Side-chain swaps in a nanobody against a Bacteroidota nucleotidyltransferase domain protein

The target is a polymerase beta nucleotidyltransferase domain-containing protein from unclassified Bacteroidota.

Target sequence: MEKRIFKKINTMNQEDENLDTIRMAASLSLPNIGIILFGSRAGNNARSYSDYDLLIVVKDTMETTAKMRYKQLLRKILAKSGIMSDIFIESEEEIKIKSQLPGHIIKIAINEGIRI

Starting nanobody sequence: QVQLVESGGGSVQAGGSLRLSCAASGNTDSVKAFGWFRQGPGKEREGVASIITIVDVTYYTDSVKGRFTISQDNAKNTIYLQMNSLKPEDTAMYFCAGMERISADILSVDGYRYWGRGTQVTVSS

Every structure and outcome here reflects a computational prediction of the interface, not a laboratory measurement.

The first variant, V57I with D105H, is predicted to be a far stronger binder than the starting design. In the binder's CDR2 loop, I57 lies against the target's helical residues E92, I95 and K96, as valine did, while position 105 in CDR3 still only grazes target Q100. The extra carbon of isoleucine may improve the fit, but neither swap is tested alone. Both enter the baseline, the best design so far, on which the next variant is built.

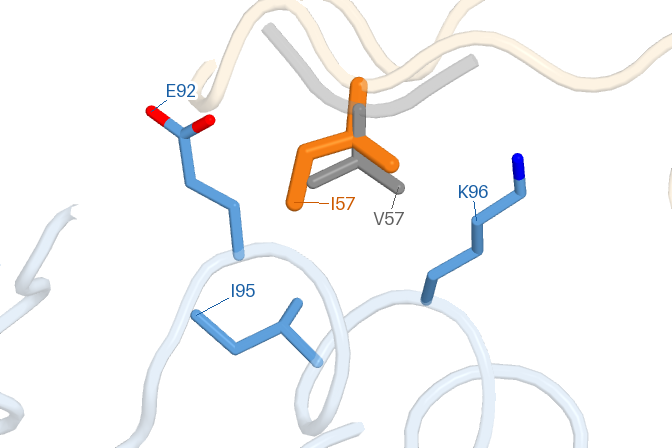
V57I beside target E92, I95 and K96, with the old side chain gray, the new one orange and target residues blue. Here and below, any dashes link polar atoms that lie close in one sampled model; the description keeps to bonds found in a majority of the models.

R101H in CDR3 produces looser predicted binding than the baseline. Arginine rests against target N111 and forms a salt bridge with target E112. Histidine adds a hydrogen bond to N111 but loses the bridge, which suggests that the charge pair is worth more. R101 stays.

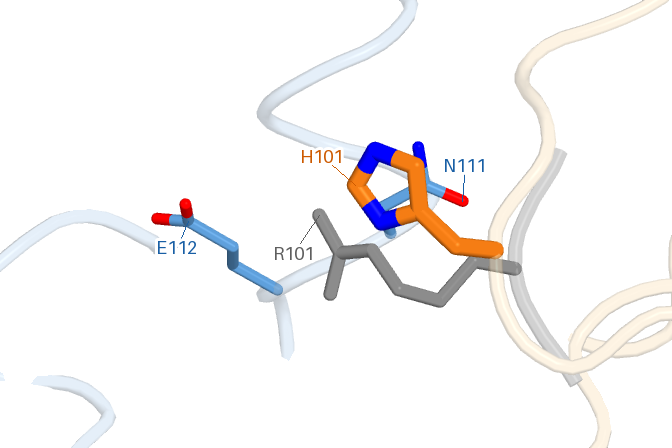
R101H with target N111 and E112.

T58I with Y59N is predicted to reduce affinity. Binder position 58 keeps its backbone hydrogen bond to target K96. Binder Y59 lies against target K96 and Q100 and hydrogen-bonds to S99 and the K96 backbone, whereas the short asparagine hardly reaches K96. Binder I106 also loses target Q100. These losses probably outweigh a few new contacts elsewhere, and neither swap is kept.

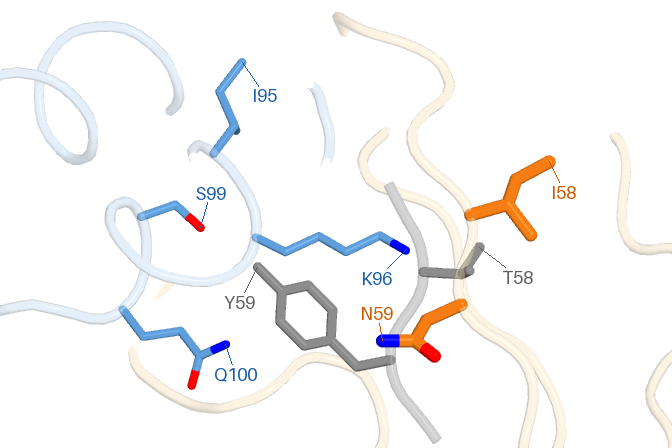
Y59N and T58I with target I95, K96, S99 and Q100.

V55F brings a large loss in computed affinity and is discarded. Valine sits against target I110, but with phenylalanine the binder shifts and the ring meets target M24, A25, L28 and I77. Binder I54 and I57 lose contacts in the move, so the ring seems hard to accommodate at the original site.

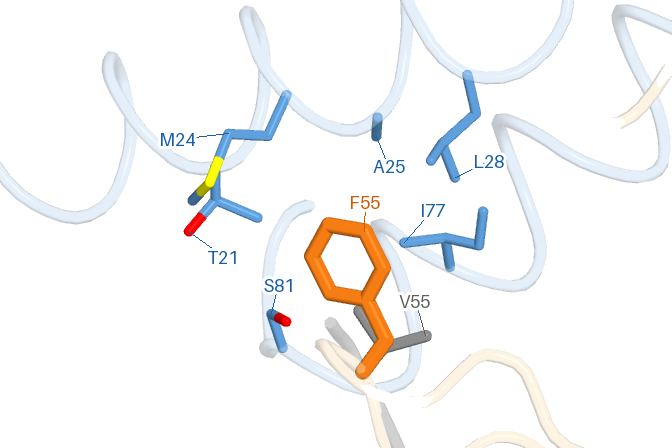
V55F, with the old binder overlaid on the new pose, near target M24, A25, L28 and I77.

Modelling says that F34Y, R101S and I106L together weaken the interface. Binder position 34 makes no lasting contact either way. Serine hydrogen-bonds to target N111 but cannot replace the salt bridge to E112, and leucine touches target Q100 without the backbone hydrogen bond that I106 makes. Either loss could matter, and the baseline stands.

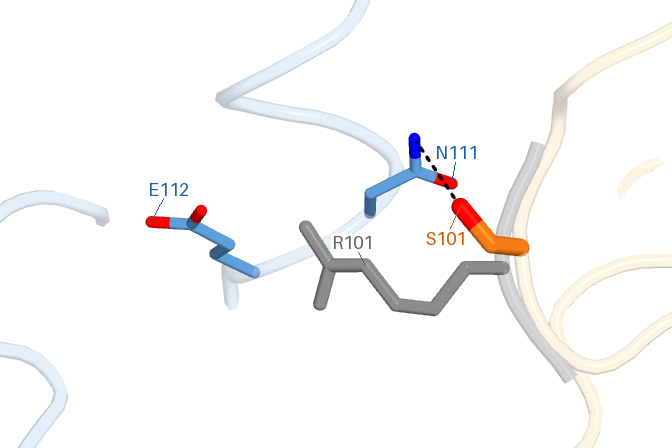
R101S with target N111 and E112.

The variant carrying I57D and R101Y is a weaker binder in the prediction and is dropped. It docks differently: D57 leaves the target's E92, I95 and K96 to form a salt bridge with K80, and Y101 lies against target S29, L30 and P31. A new salt bridge need not make up for the contacts left behind.

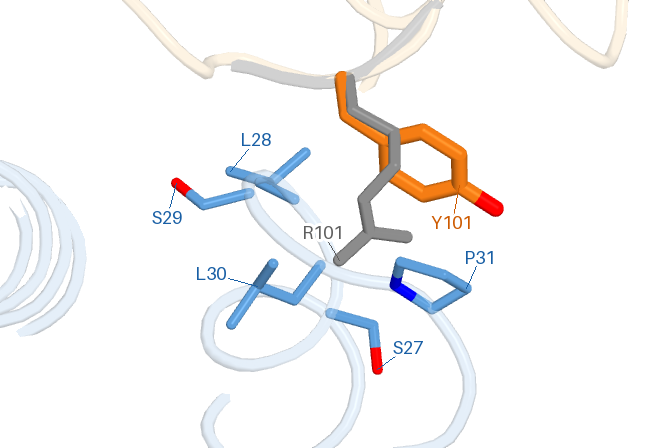
R101Y, with the old binder overlaid on the new pose, near target S29, L30 and P31.

I102V, A104D and D110S together produce tighter predicted binding. Binder position 102 keeps its backbone hydrogen bond to target N111, while its side chain moves from target K107 and N111 to I110. Binder position 104 still only brushes target Q100, and binder position 110 has no steady partner. Valine against isoleucine is a plausible hydrophobic match, though no single swap can take the credit. All three join the baseline.

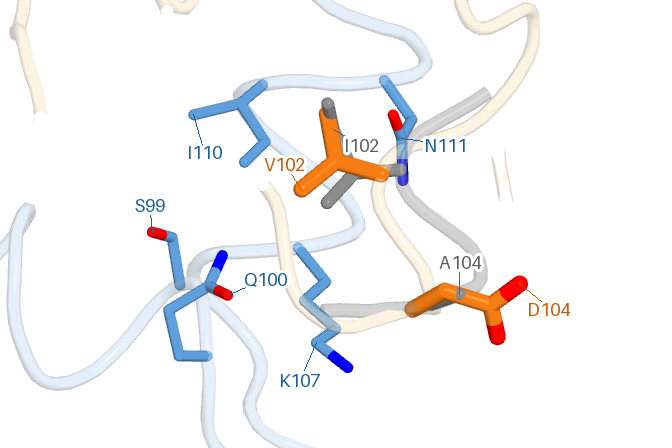
I102V and A104D with target Q100, K107, I110 and N111.

The combination of V102I, H105N and I106L is predicted to reduce affinity sharply. I102 touches target I110 and N111 and keeps its backbone bond, and N105 stays marginal. L106 draws back from target Q100, which may contribute, but such small changes do not fully explain so large a drop. None is kept.

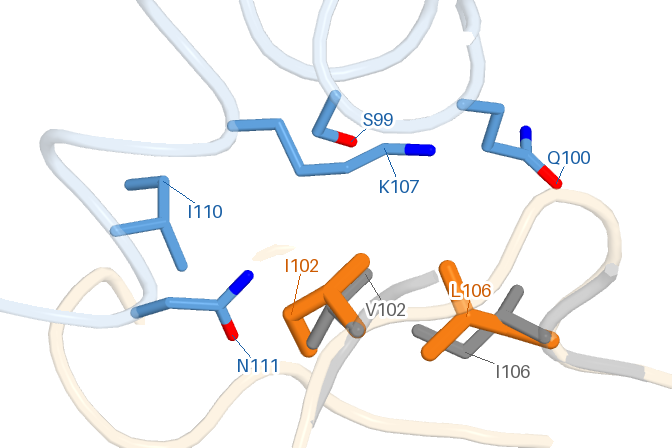
V102I and I106L with target Q100, K107, I110 and N111.

Y59R shows a large loss in predicted affinity. Arginine still leans on target K96 but gives up both of the tyrosine's hydrogen bonds and its contact with target Q100, which binder I106 also loses. Y59 stays, and this lone swap suggests that it both grips the target and supports CDR3.

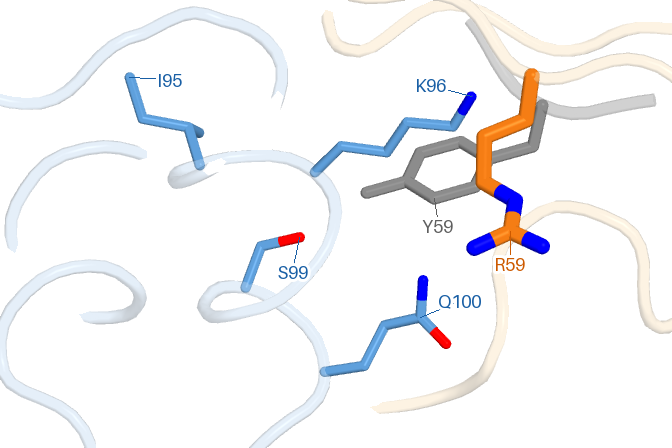
Y59R with target I95, K96, S99 and Q100.

In the model, K32S, V55F and R101N together greatly weaken the interface. This time F55 settles against the target's I36, V57 and R115. However, S32 scarcely reaches target N111, N101 has no salt bridge to target E112, and binder V102 comes off target I110. The ring's new contacts apparently cannot offset these losses, so the baseline holds.

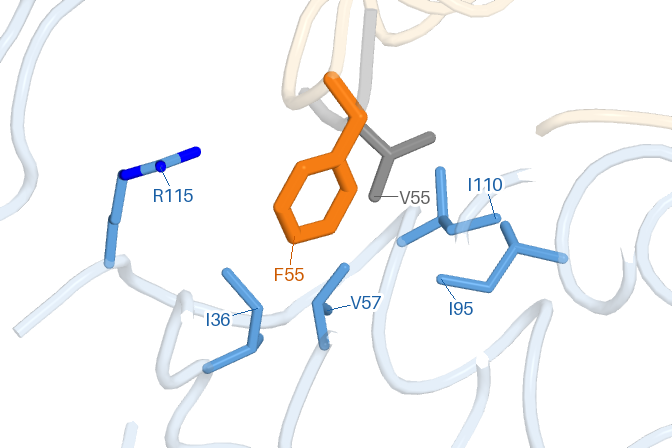
V55F with target I36, V57, I95, I110 and R115.

The T58Y variant is expected to be a far weaker binder than the baseline. Threonine and tyrosine make the same backbone hydrogen bond to target K96, so the contacts do not explain the result. T58 is retained.

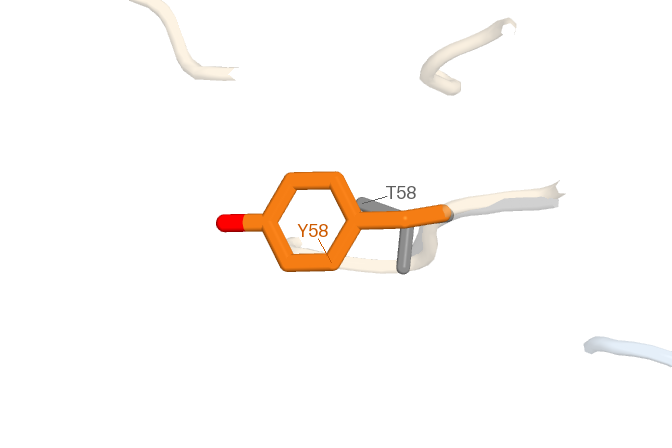
T58Y, with no target residue near enough to be drawn.

I52T with Y59F gives looser computed binding and is set aside. T52 touches target I110 as isoleucine does. F59 still lies against target K96 and Q100, but the hydrogen bonds to S99 and the K96 backbone disappear. This points to a role for the tyrosine hydroxyl, although the more polar T52 may share the cost.

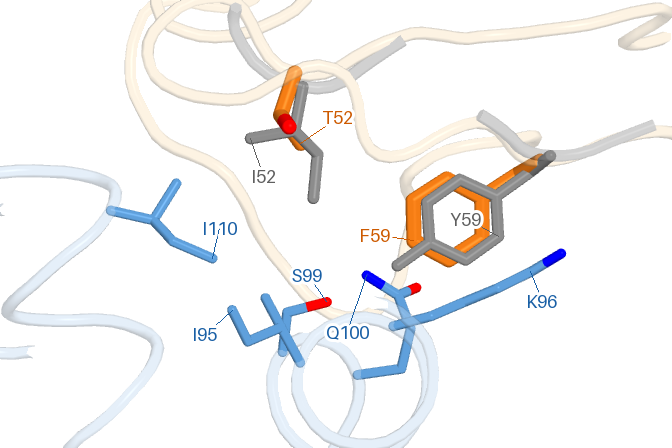
Y59F and I52T with target K96, S99, Q100 and I110.

Together, I57L, Y59H and V102Y are predicted to reduce affinity greatly. L57 keeps the same partners, and Y102 adds contacts with target S99 and K107, including a hydrogen bond to S99. Yet H59 holds only target K96, binder R101 loses its salt bridge, and binder I106 leaves target Q100. The local gain seems too small to cover these losses, and the baseline is unchanged.

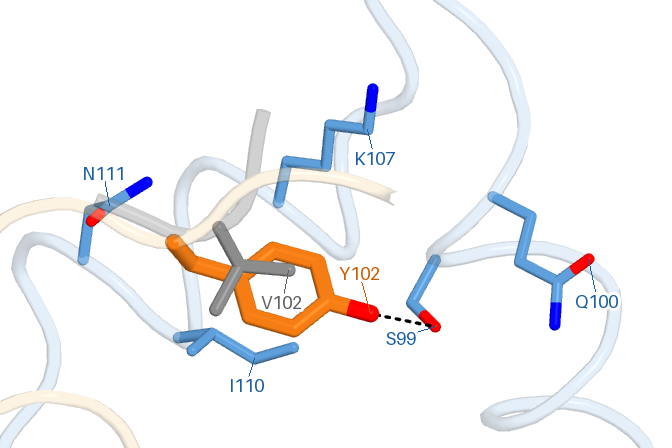
V102Y with target S99, K107, I110 and N111.

I106M registers a large loss in modelled affinity and is not kept. Isoleucine rests on target Q100, whereas methionine finds no steady contact. Binder Y59 also loses Q100 and its bond to the target K96 backbone. The branched, less flexible isoleucine may brace the tyrosine, mirroring the dependence seen with Y59R.

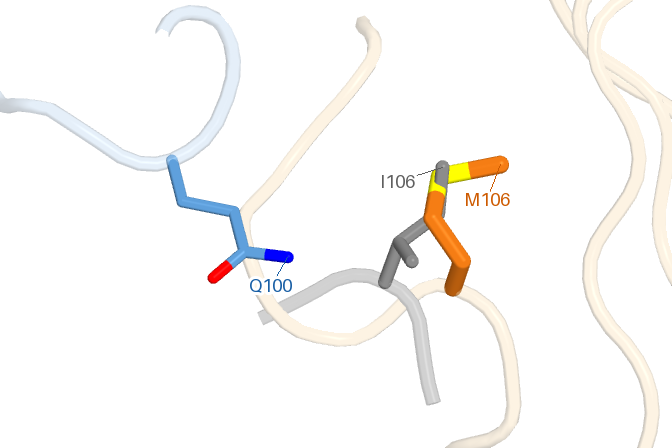
I106M with target Q100.

Modelling indicates that I52P with R101K severely weakens the interface. In the baseline, I52 touches target I110 and R101 engages target N111 and E112. The variant cannot be placed reliably on the target, so there are no new contacts to compare. Proline may distort CDR2, but that is conjecture. Both swaps are dropped.

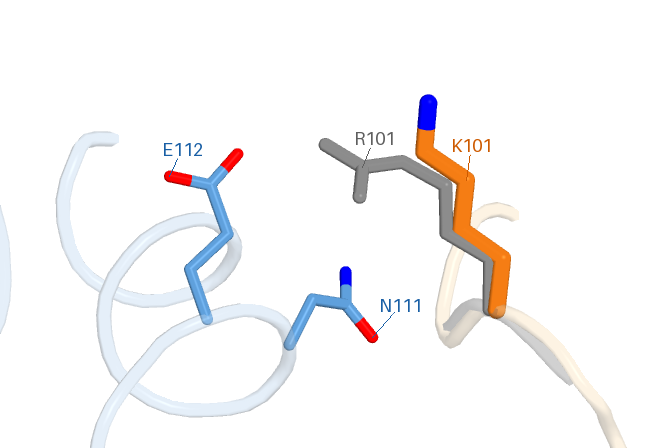
R101K with target N111 and E112.

The S103P variant is a stronger predicted binder and becomes the baseline. Serine only skims target K107, while P103 makes a backbone hydrogen bond to target Q100. Binder V102 trades target I110 for K107 and N111 and gains a backbone bond to K107, although binder K32 and I54 let go of target N111 and G113, respectively. Proline restricts backbone motion and may hold CDR3 in a shape that suits this surface.

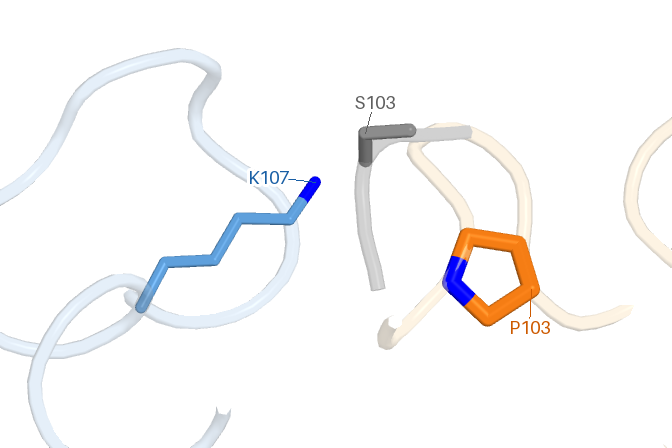
S103P with target K107.

I54E produces looser binding in the prediction. Isoleucine nestles among target I36, I110 and I114. Glutamate keeps the backbone bond to target R115 and adds another hydrogen bond there, but abandons all three isoleucines. A charged group probably suits this hydrophobic patch poorly, even though binder K32 gains contacts. I54 stays.

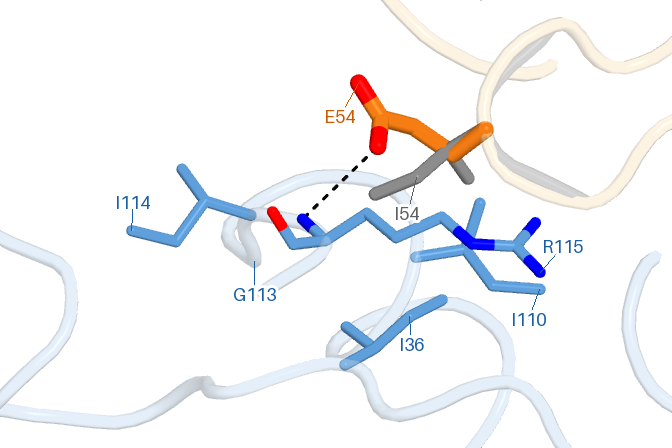
I54E with target I36, I110, I114 and R115.

The set T58R, R101K and I106F is predicted to reduce affinity steeply and is not adopted. R58 keeps the backbone bond to target K96, but K101 hardly meets target N111, and F106 touches target Q100 without a backbone bond. Binder Y59 again loses Q100 and its bond to the K96 backbone, consistent with a partnership between binder positions 59 and 106.

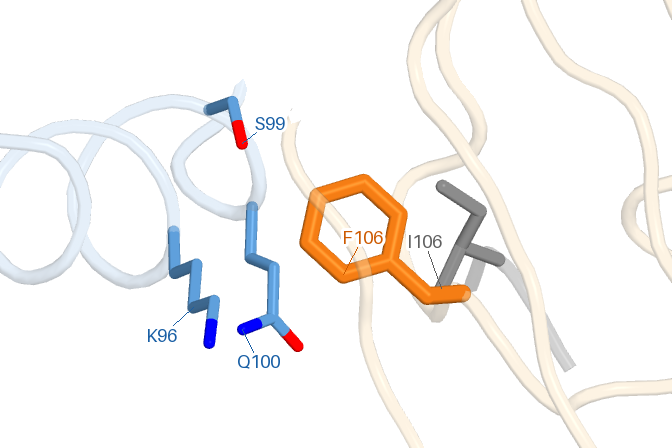
I106F with target K96, S99 and Q100.

The best design overall is the S103P variant, which also carries V57I, I102V, A104D, D105H and D110S. It is predicted to bind far better than the start, with moderate confidence in the modelled interface.

Final sequence: QVQLVESGGGSVQAGGSLRLSCAASGNTDSVKAFGWFRQGPGKEREGVASIITIVDITYYTDSVKGRFTISQDNAKNTIYLQMNSLKPEDTAMYFCAGMERVPDHILSVSGYRYWGRGTQVTVSS

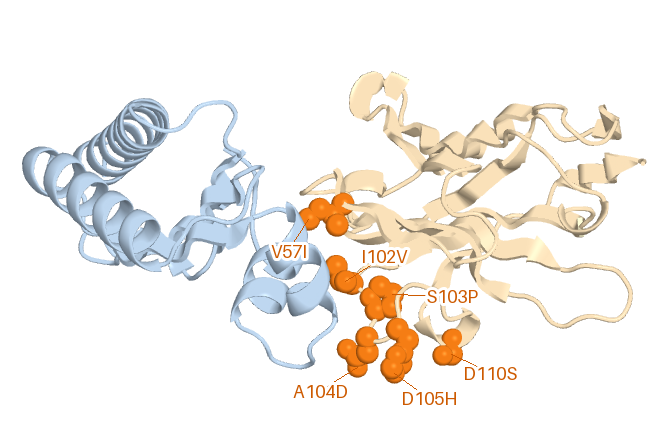
The final complex, with the target pale blue, the binder pale orange and side chains that differ from the start as orange spheres.

The predictions favor a binder that holds this target through CDR2 and CDR3. In CDR2, they favor hydrophobic I54 against the target's I36, I110 and I114, a compact V55 beside target I110, and I57 along target E92, I95 and K96. Binder T58 bonds to target K96 through its backbone, and Y59 offers both a ring and a hydroxyl to target K96, S99 and Q100.

In CDR3, they favor R101 beside target N111, although its earlier salt bridge to E112 is absent from the final model. A small V102 and a rigid P103 present backbone groups to target K107, N111 and Q100, the acidic D104 pairs with target K107, and the branched I106 rests on target Q100. The predictions argue against a negative charge at binder position 54, aromatic bulk at 55 or 58, and the replacements tried for Y59, R101 and I106, even when new contacts appear elsewhere.